A nanobody against the sulfurtransferase GlpE

A glutamate on one helix of GlpE, a thiosulfate sulfurtransferase from Planctomycetia, meets both arginines and leucines of the nanobody examined here. It belongs to a site built from charged helical surfaces and the loops beside them. Nothing has been assayed: the structures and all effects on binding are a model's predictions.

Target sequence: MKTLTADQLKTRQNQGERLTLINTLNEENFEKTKIPGSLNIPLEAADFEKRVEQAIGGKNQPVVVYCASSQCPSSDKAAKKLDEAGFTAVYDFEGGAEQWQEEGGHLATA

Starting nanobody: DVQLQASGGGSVQAGGSLRLSCVASQNDVFDVLAGWYRQVPGSQRERVALILLDSPFYAGSVEGRFTISRDNAKNSIYLQMNNLKPEDSAVYYCRALSGGIYWGQGTQVTVSS

Residues are numbered sequentially along each chain, with no antibody scheme. Each candidate is made from, and compared with, the best design so far, called the reference.

The first candidate is L97->V, in the binder's CDR3, where leucine rests against the target's E98 and L107. By the model's reckoning, this variant is a far weaker binder than the reference. It has no reliable placement on the target. Valine is shorter and branches closer to the backbone, so it may fail to reach the surface that leucine covers.

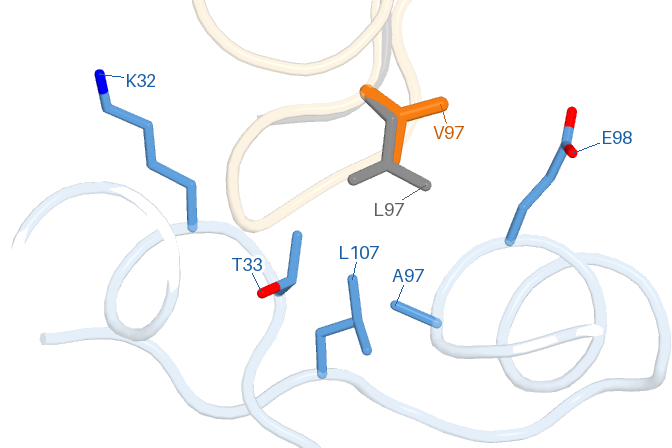
L97->V laid onto the earlier design's pose near the target's E98 and L107, with the old side chain gray, the new one orange and target residues blue. Here and below, any dashes link polar atoms that lie close in one sampled model; a bond that most other predictions lack is treated as absent in the text.

In CDR2, L52->A trims a leucine lying against the target's loop residues Q71 and C72. Predicted binding is better than that of the reference. Alanine keeps the contact with Q71 and gives up C72, while the binder's L33 gains a contact with the target's S69. The smaller side chain may let this loop settle closer. A52 is carried forward.

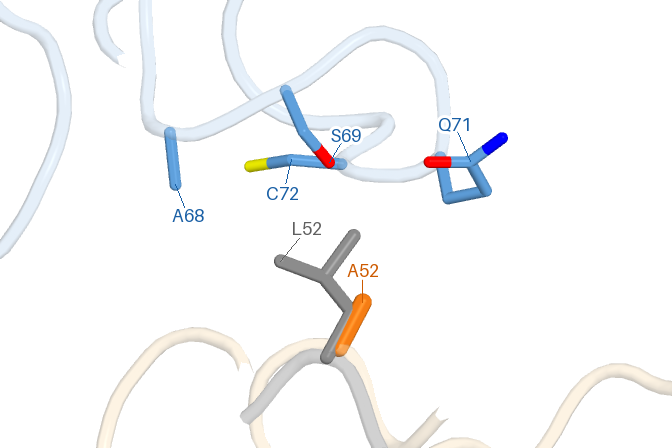
L52->A beside the target's S69, Q71 and C72.

L97->W puts a large aromatic ring in place of the leucine, which in the new reference touches the target's E98. With tryptophan in place, modelled binding is much weaker. No convincing complex emerges, perhaps because the rigid ring cannot fit the available space.

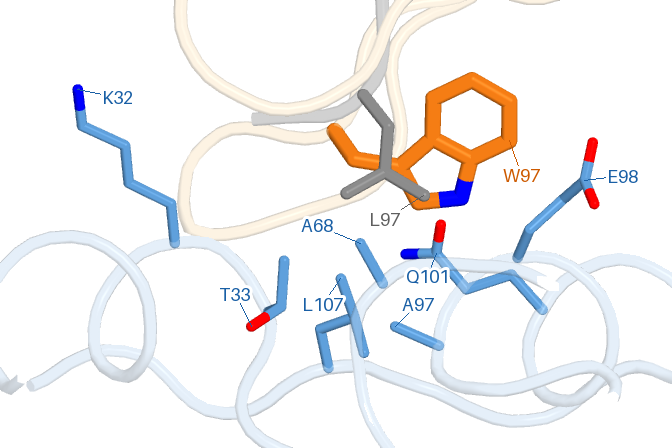
L97->W among the target's A68, A97, E98 and L107.

R95->H replaces a CDR3 arginine that lies along the target's E98 and forms salt bridges with E98 and E102. The predicted advantage goes to the reference, by a wide margin. The variant cannot be placed with confidence. Histidine is shorter and mostly uncharged at neutral pH, which probably leaves these glutamates without a suitable partner.

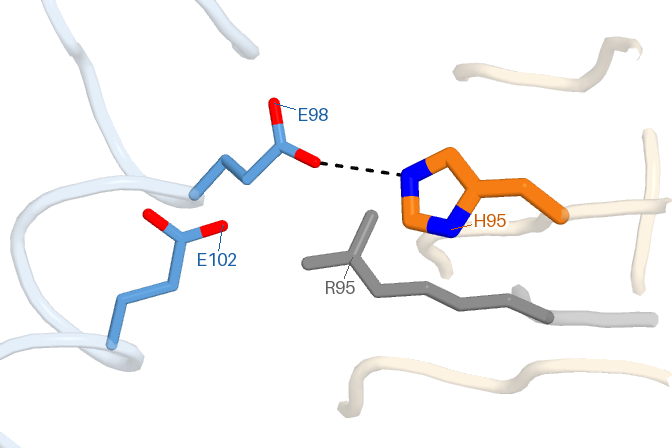
R95->H with the target's E98 and E102.

G99->S adds a small side chain where the CDR3 backbone is hydrogen-bonded to the backbone of the target's K32. The model rates this variant a much weaker binder than the reference. Its position on the target is uncertain. Serine can in principle make the same backbone bond, so the contacts leave the loss unexplained.

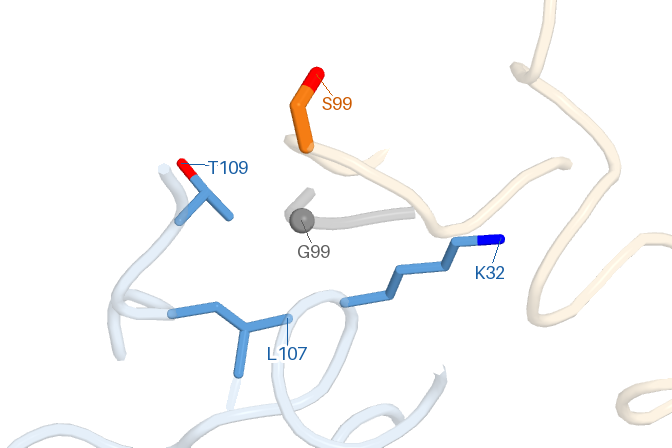
G99->S near the target's K32, L107 and T109.

L50->D introduces a negative charge at a CDR2 leucine that rests on the target's Q71. Computed binding is worse than that of the reference. Aspartate only grazes Q71, although the binder's L97 picks up the target's A97. The likely cost is lost packing, together with a charge that has no partner.

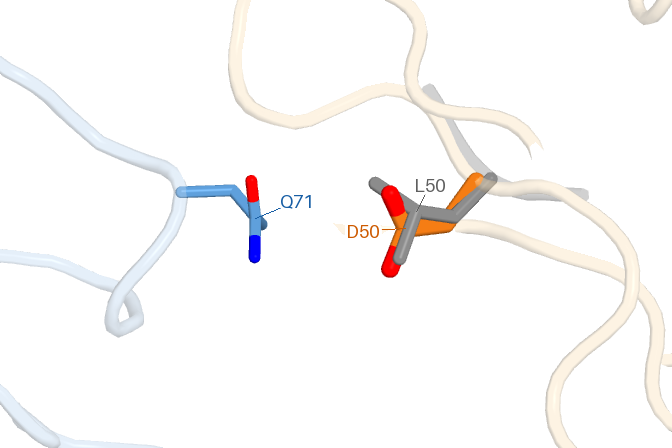
L50->D beside the target's Q71.

L50->N offers the target's Q71 a neutral amide in place of that same leucine. With this substitution, predicted binding is about the same as for the reference. Asparagine hydrogen-bonds to Q71, and the binder's L97 again reaches the target's A97. The bond appears to compensate for the lost packing, something the similarly sized aspartate does not achieve. The reference keeps L50.

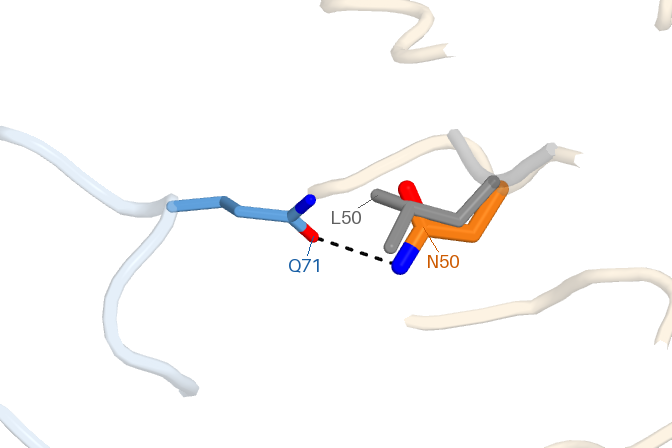
L50->N beside the target's Q71.

L97->M exchanges the leucine on the target's E98 for a flexible, unbranched side chain. In the computed comparison, the reference has the advantage. Methionine touches the target's A68 and A97 as well as E98, so wider contact is no guarantee of improvement. Its flexibility may make it costlier to fix in place.

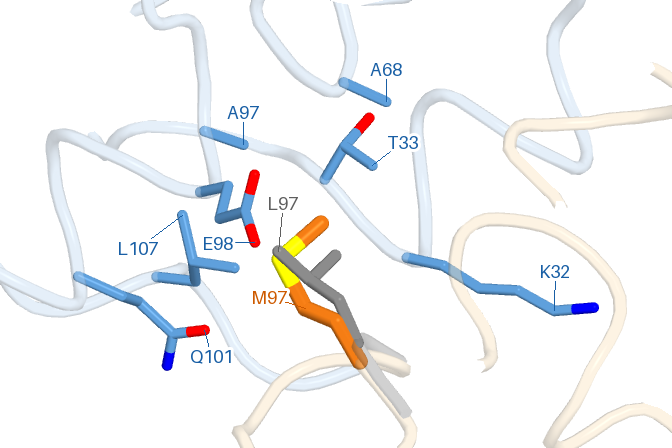
L97->M with the target's A68, A97 and E98.

L97->G removes altogether the side chain that meets the target's E98. By the model's estimate, the variant is a far weaker binder than the reference. No dependable binding arrangement is found. Glycine presumably leaves a gap at the interface and loosens CDR3.

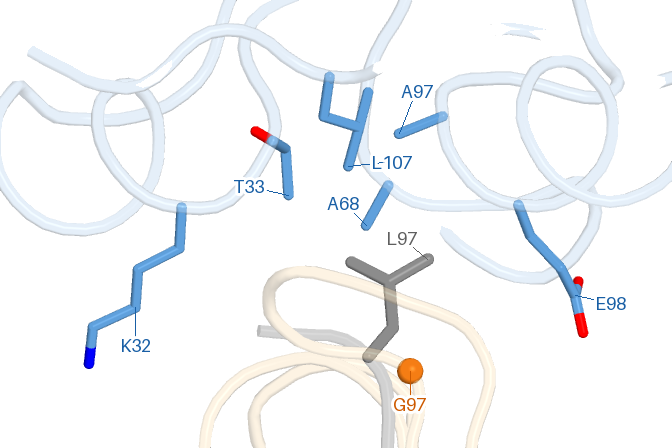
L97->G near the target's A97, E98 and L107.

G99->R places a long, positive side chain on the residue whose backbone bonds to the target's K32. Binding is predicted to be better than that of the reference. The backbone bond survives, and arginine lies against the target's E31, K32 and T109, forming a salt bridge with E31 and a hydrogen bond to its backbone. These additions seem to outweigh the loss of a salt bridge between the binder's framework R47 and the target's E98. They also suggest that the position rewards reach or charge, which serine lacks. R99 joins A52 in the reference.

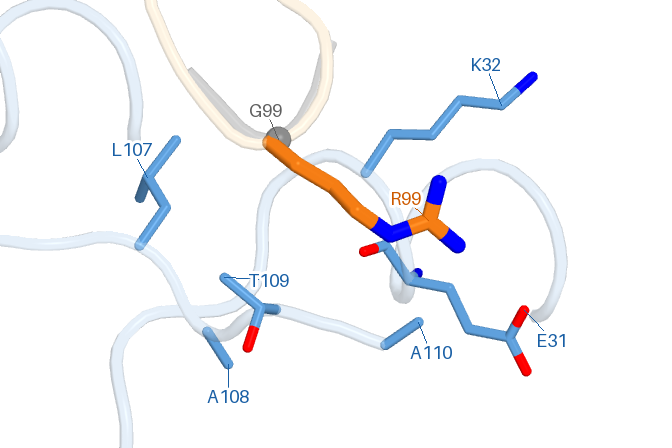
G99->R with the target's E31, K32 and T109.

Next door in CDR3, S98->E changes a binder serine that only brushes the target's K32. With glutamate here, modelled binding is much weaker than for the reference. The model finds no trustworthy pose, despite the apparent opportunity to pair with a lysine. Repulsion from the acidic residues around the site is one possible cause.

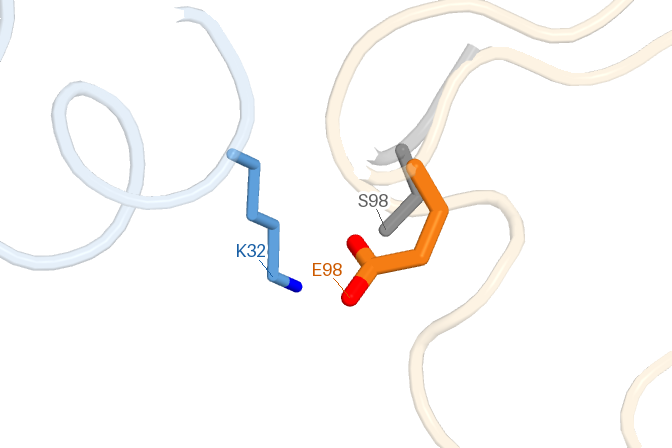
The binder's S98->E near the target's K32.

S98->F gives that serine, with its faint contact to the target's K32, an aromatic replacement. The predicted advantage lies with the variant. Phenylalanine packs against K32, whose long hydrocarbon stem is a plausible partner for a ring. This apparently outweighs the loss of a hydrogen bond from the binder's D28 backbone to K32, and of R99's packing against the target's E31. F98 is kept, along with A52 and R99.

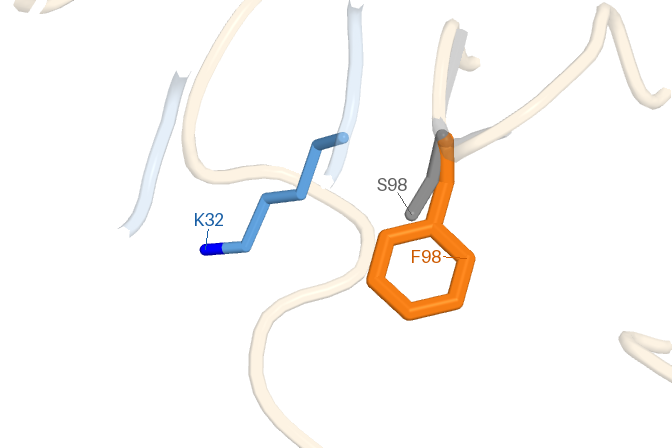
The binder's S98->F beside the target's K32.

F98->L swaps the ring now resting on the target's K32 for an aliphatic group. The model judges this variant a weaker binder than the reference. Leucine still touches K32, and the binder's R99 gains the target's A110. Hydrophobicity alone thus seems insufficient, and a flat ring may cover the lysine better or attract its positive charge.

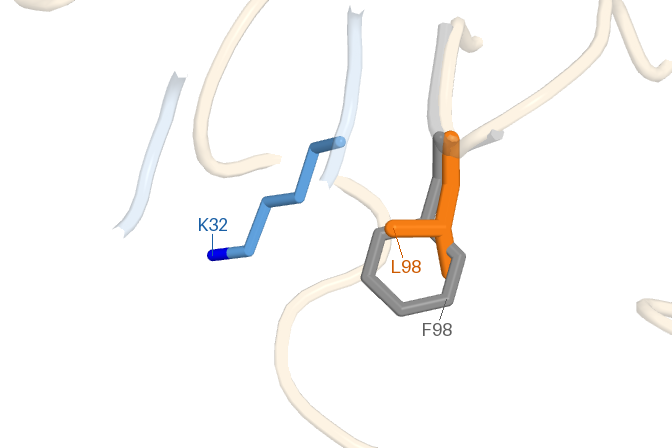
The binder's F98->L beside the target's K32.

In CDR1, L33->F enlarges another leucine that contacts the target's E98. Computed binding is far worse than that of the reference. The ring reaches the target's A68, A97 and E98, but the nanobody shifts. Its L53 comes to rest on the target's N29, K32 and T33, its V32 loses N29, and its D28 and D31 move away from the like-charged E28. The extra bulk probably forces a poorer overall fit.

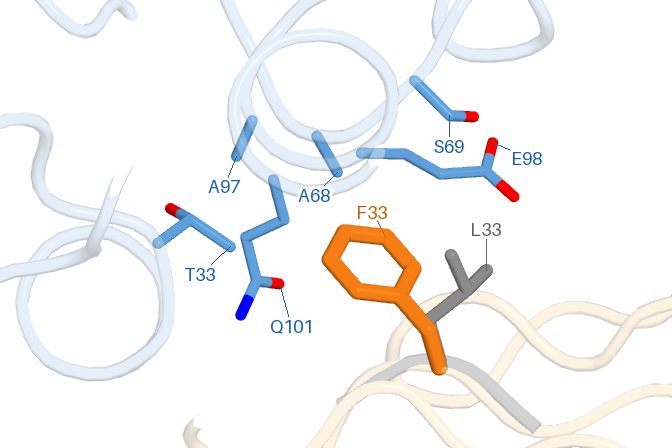
L33->F, with the old binder laid onto the new pose, near the target's A68, A97 and E98.

D31->Y replaces a CDR1 aspartate that forms a salt bridge with the target's K32 but also sits close to the negative E28. With tyrosine in place, predicted binding is much weaker than for the reference. The complex is no longer well defined. Losing the salt bridge, or accommodating the ring, seems to cost more than any relief from repulsion.

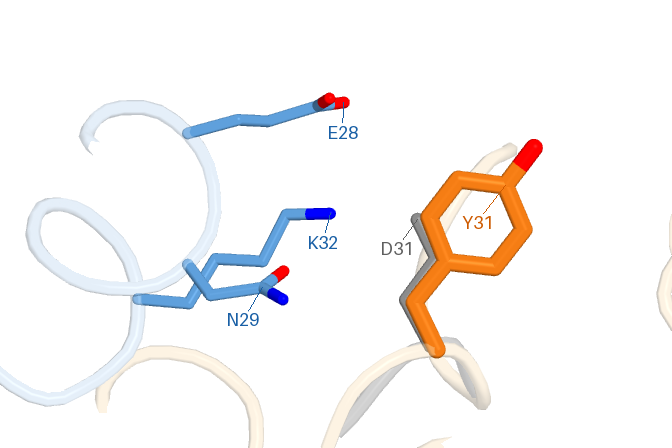
D31->Y near the target's E28, N29 and K32.

G100->L adds bulk to a CDR3 glycine that makes marginal contact with the target's Q101 and L107. The modelled comparison favors the reference by a large margin. Leucine merely skims Q101, and the binder's R99 loses its packing on the target's T109. Glycine may permit a loop shape that keeps its neighbor in position.

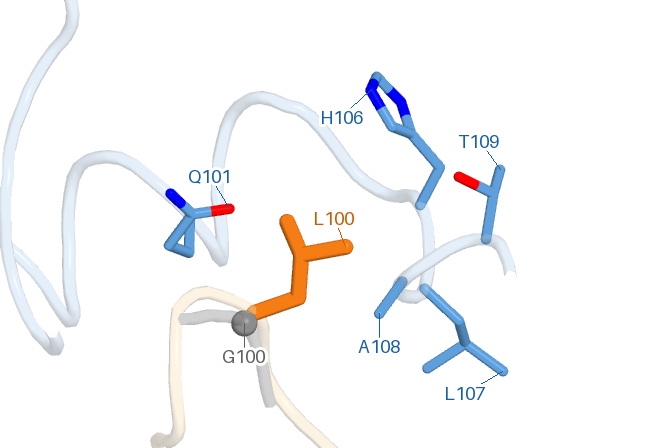
G100->L near the target's Q101, L107 and T109.

L97->F sets a phenyl ring where leucine meets the target's E98. By the model's reckoning, this variant is a much weaker binder than the reference. As with tryptophan, no credible placement results. Since smaller, larger and more flexible replacements all fare worse, the likely requirement is leucine's particular size and shape.

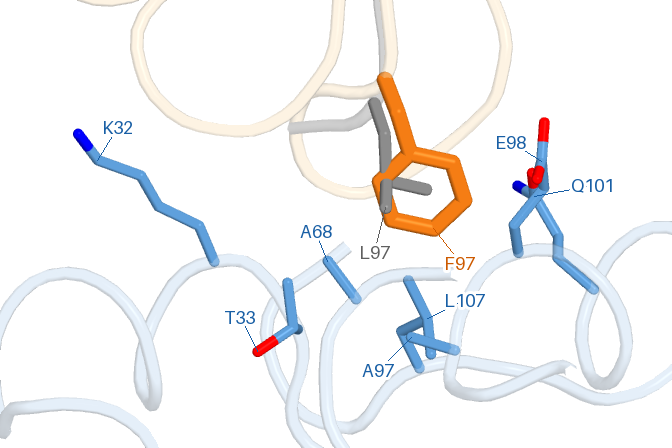
L97->F among the target's A68, A97, E98 and L107.

L53->N makes a CDR2 leucine polar where it lightly touches the target's L25, N29 and C72. Predicted binding is far worse than that of the reference. Asparagine makes the same faint contacts, so they do not account for the result. Leucine may help shape CDR2 or shield this patch from water.

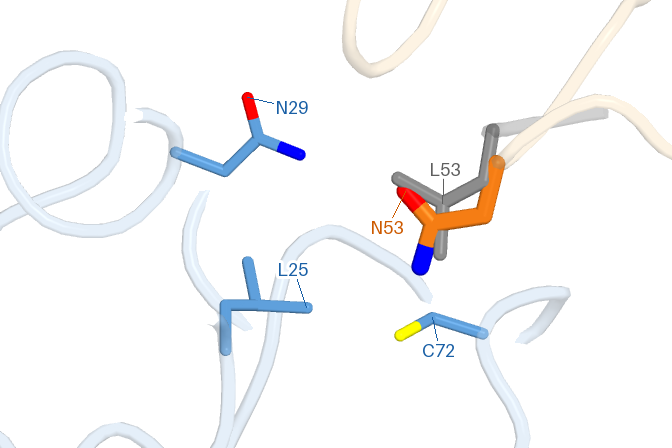
L53->N near the target's L25, N29 and C72.

The best design overall carries L52->A + S98->F + G99->R. It is predicted to bind far better than the starting nanobody, although its modelled interface is only moderately certain. R99 retains the backbone bond to the target's K32 and packs against K32 and T109, but its earlier interactions with E31 are absent from this final model.

Final nanobody: DVQLQASGGGSVQAGGSLRLSCVASQNDVFDVLAGWYRQVPGSQRERVALIALDSPFYAGSVEGRFTISRDNAKNSIYLQMNNLKPEDSAVYYCRALFRGIYWGQGTQVTVSS

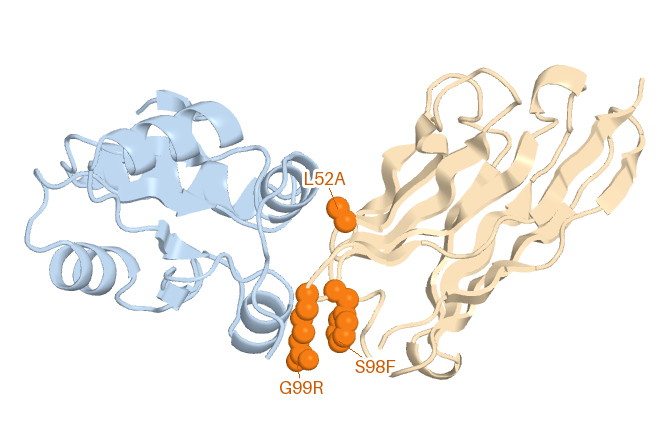
The whole final complex, with the target pale blue, the binder pale orange and the side chains that differ from the start shown as orange spheres.

The predictions favor a binder that engages the target's E98 and E102 with a long positive side chain, R95, and fits leucines at 33 and 97 against E98. Around the target's K32, they favor an aspartate at binder position 31, an aromatic ring at 98 and an arginine at 99 that preserves the backbone hydrogen bond. At the target's Q71 loop, they prefer a small alanine at binder position 52 and accept either leucine or a hydrogen-bonding asparagine at 50. The binder's G100 and L53 are best retained, however light their contacts. The changes to avoid are acidic side chains at binder positions 50 and 98, rings at 31, 33 and 97, shortening at 95 or 97, and serine at 99.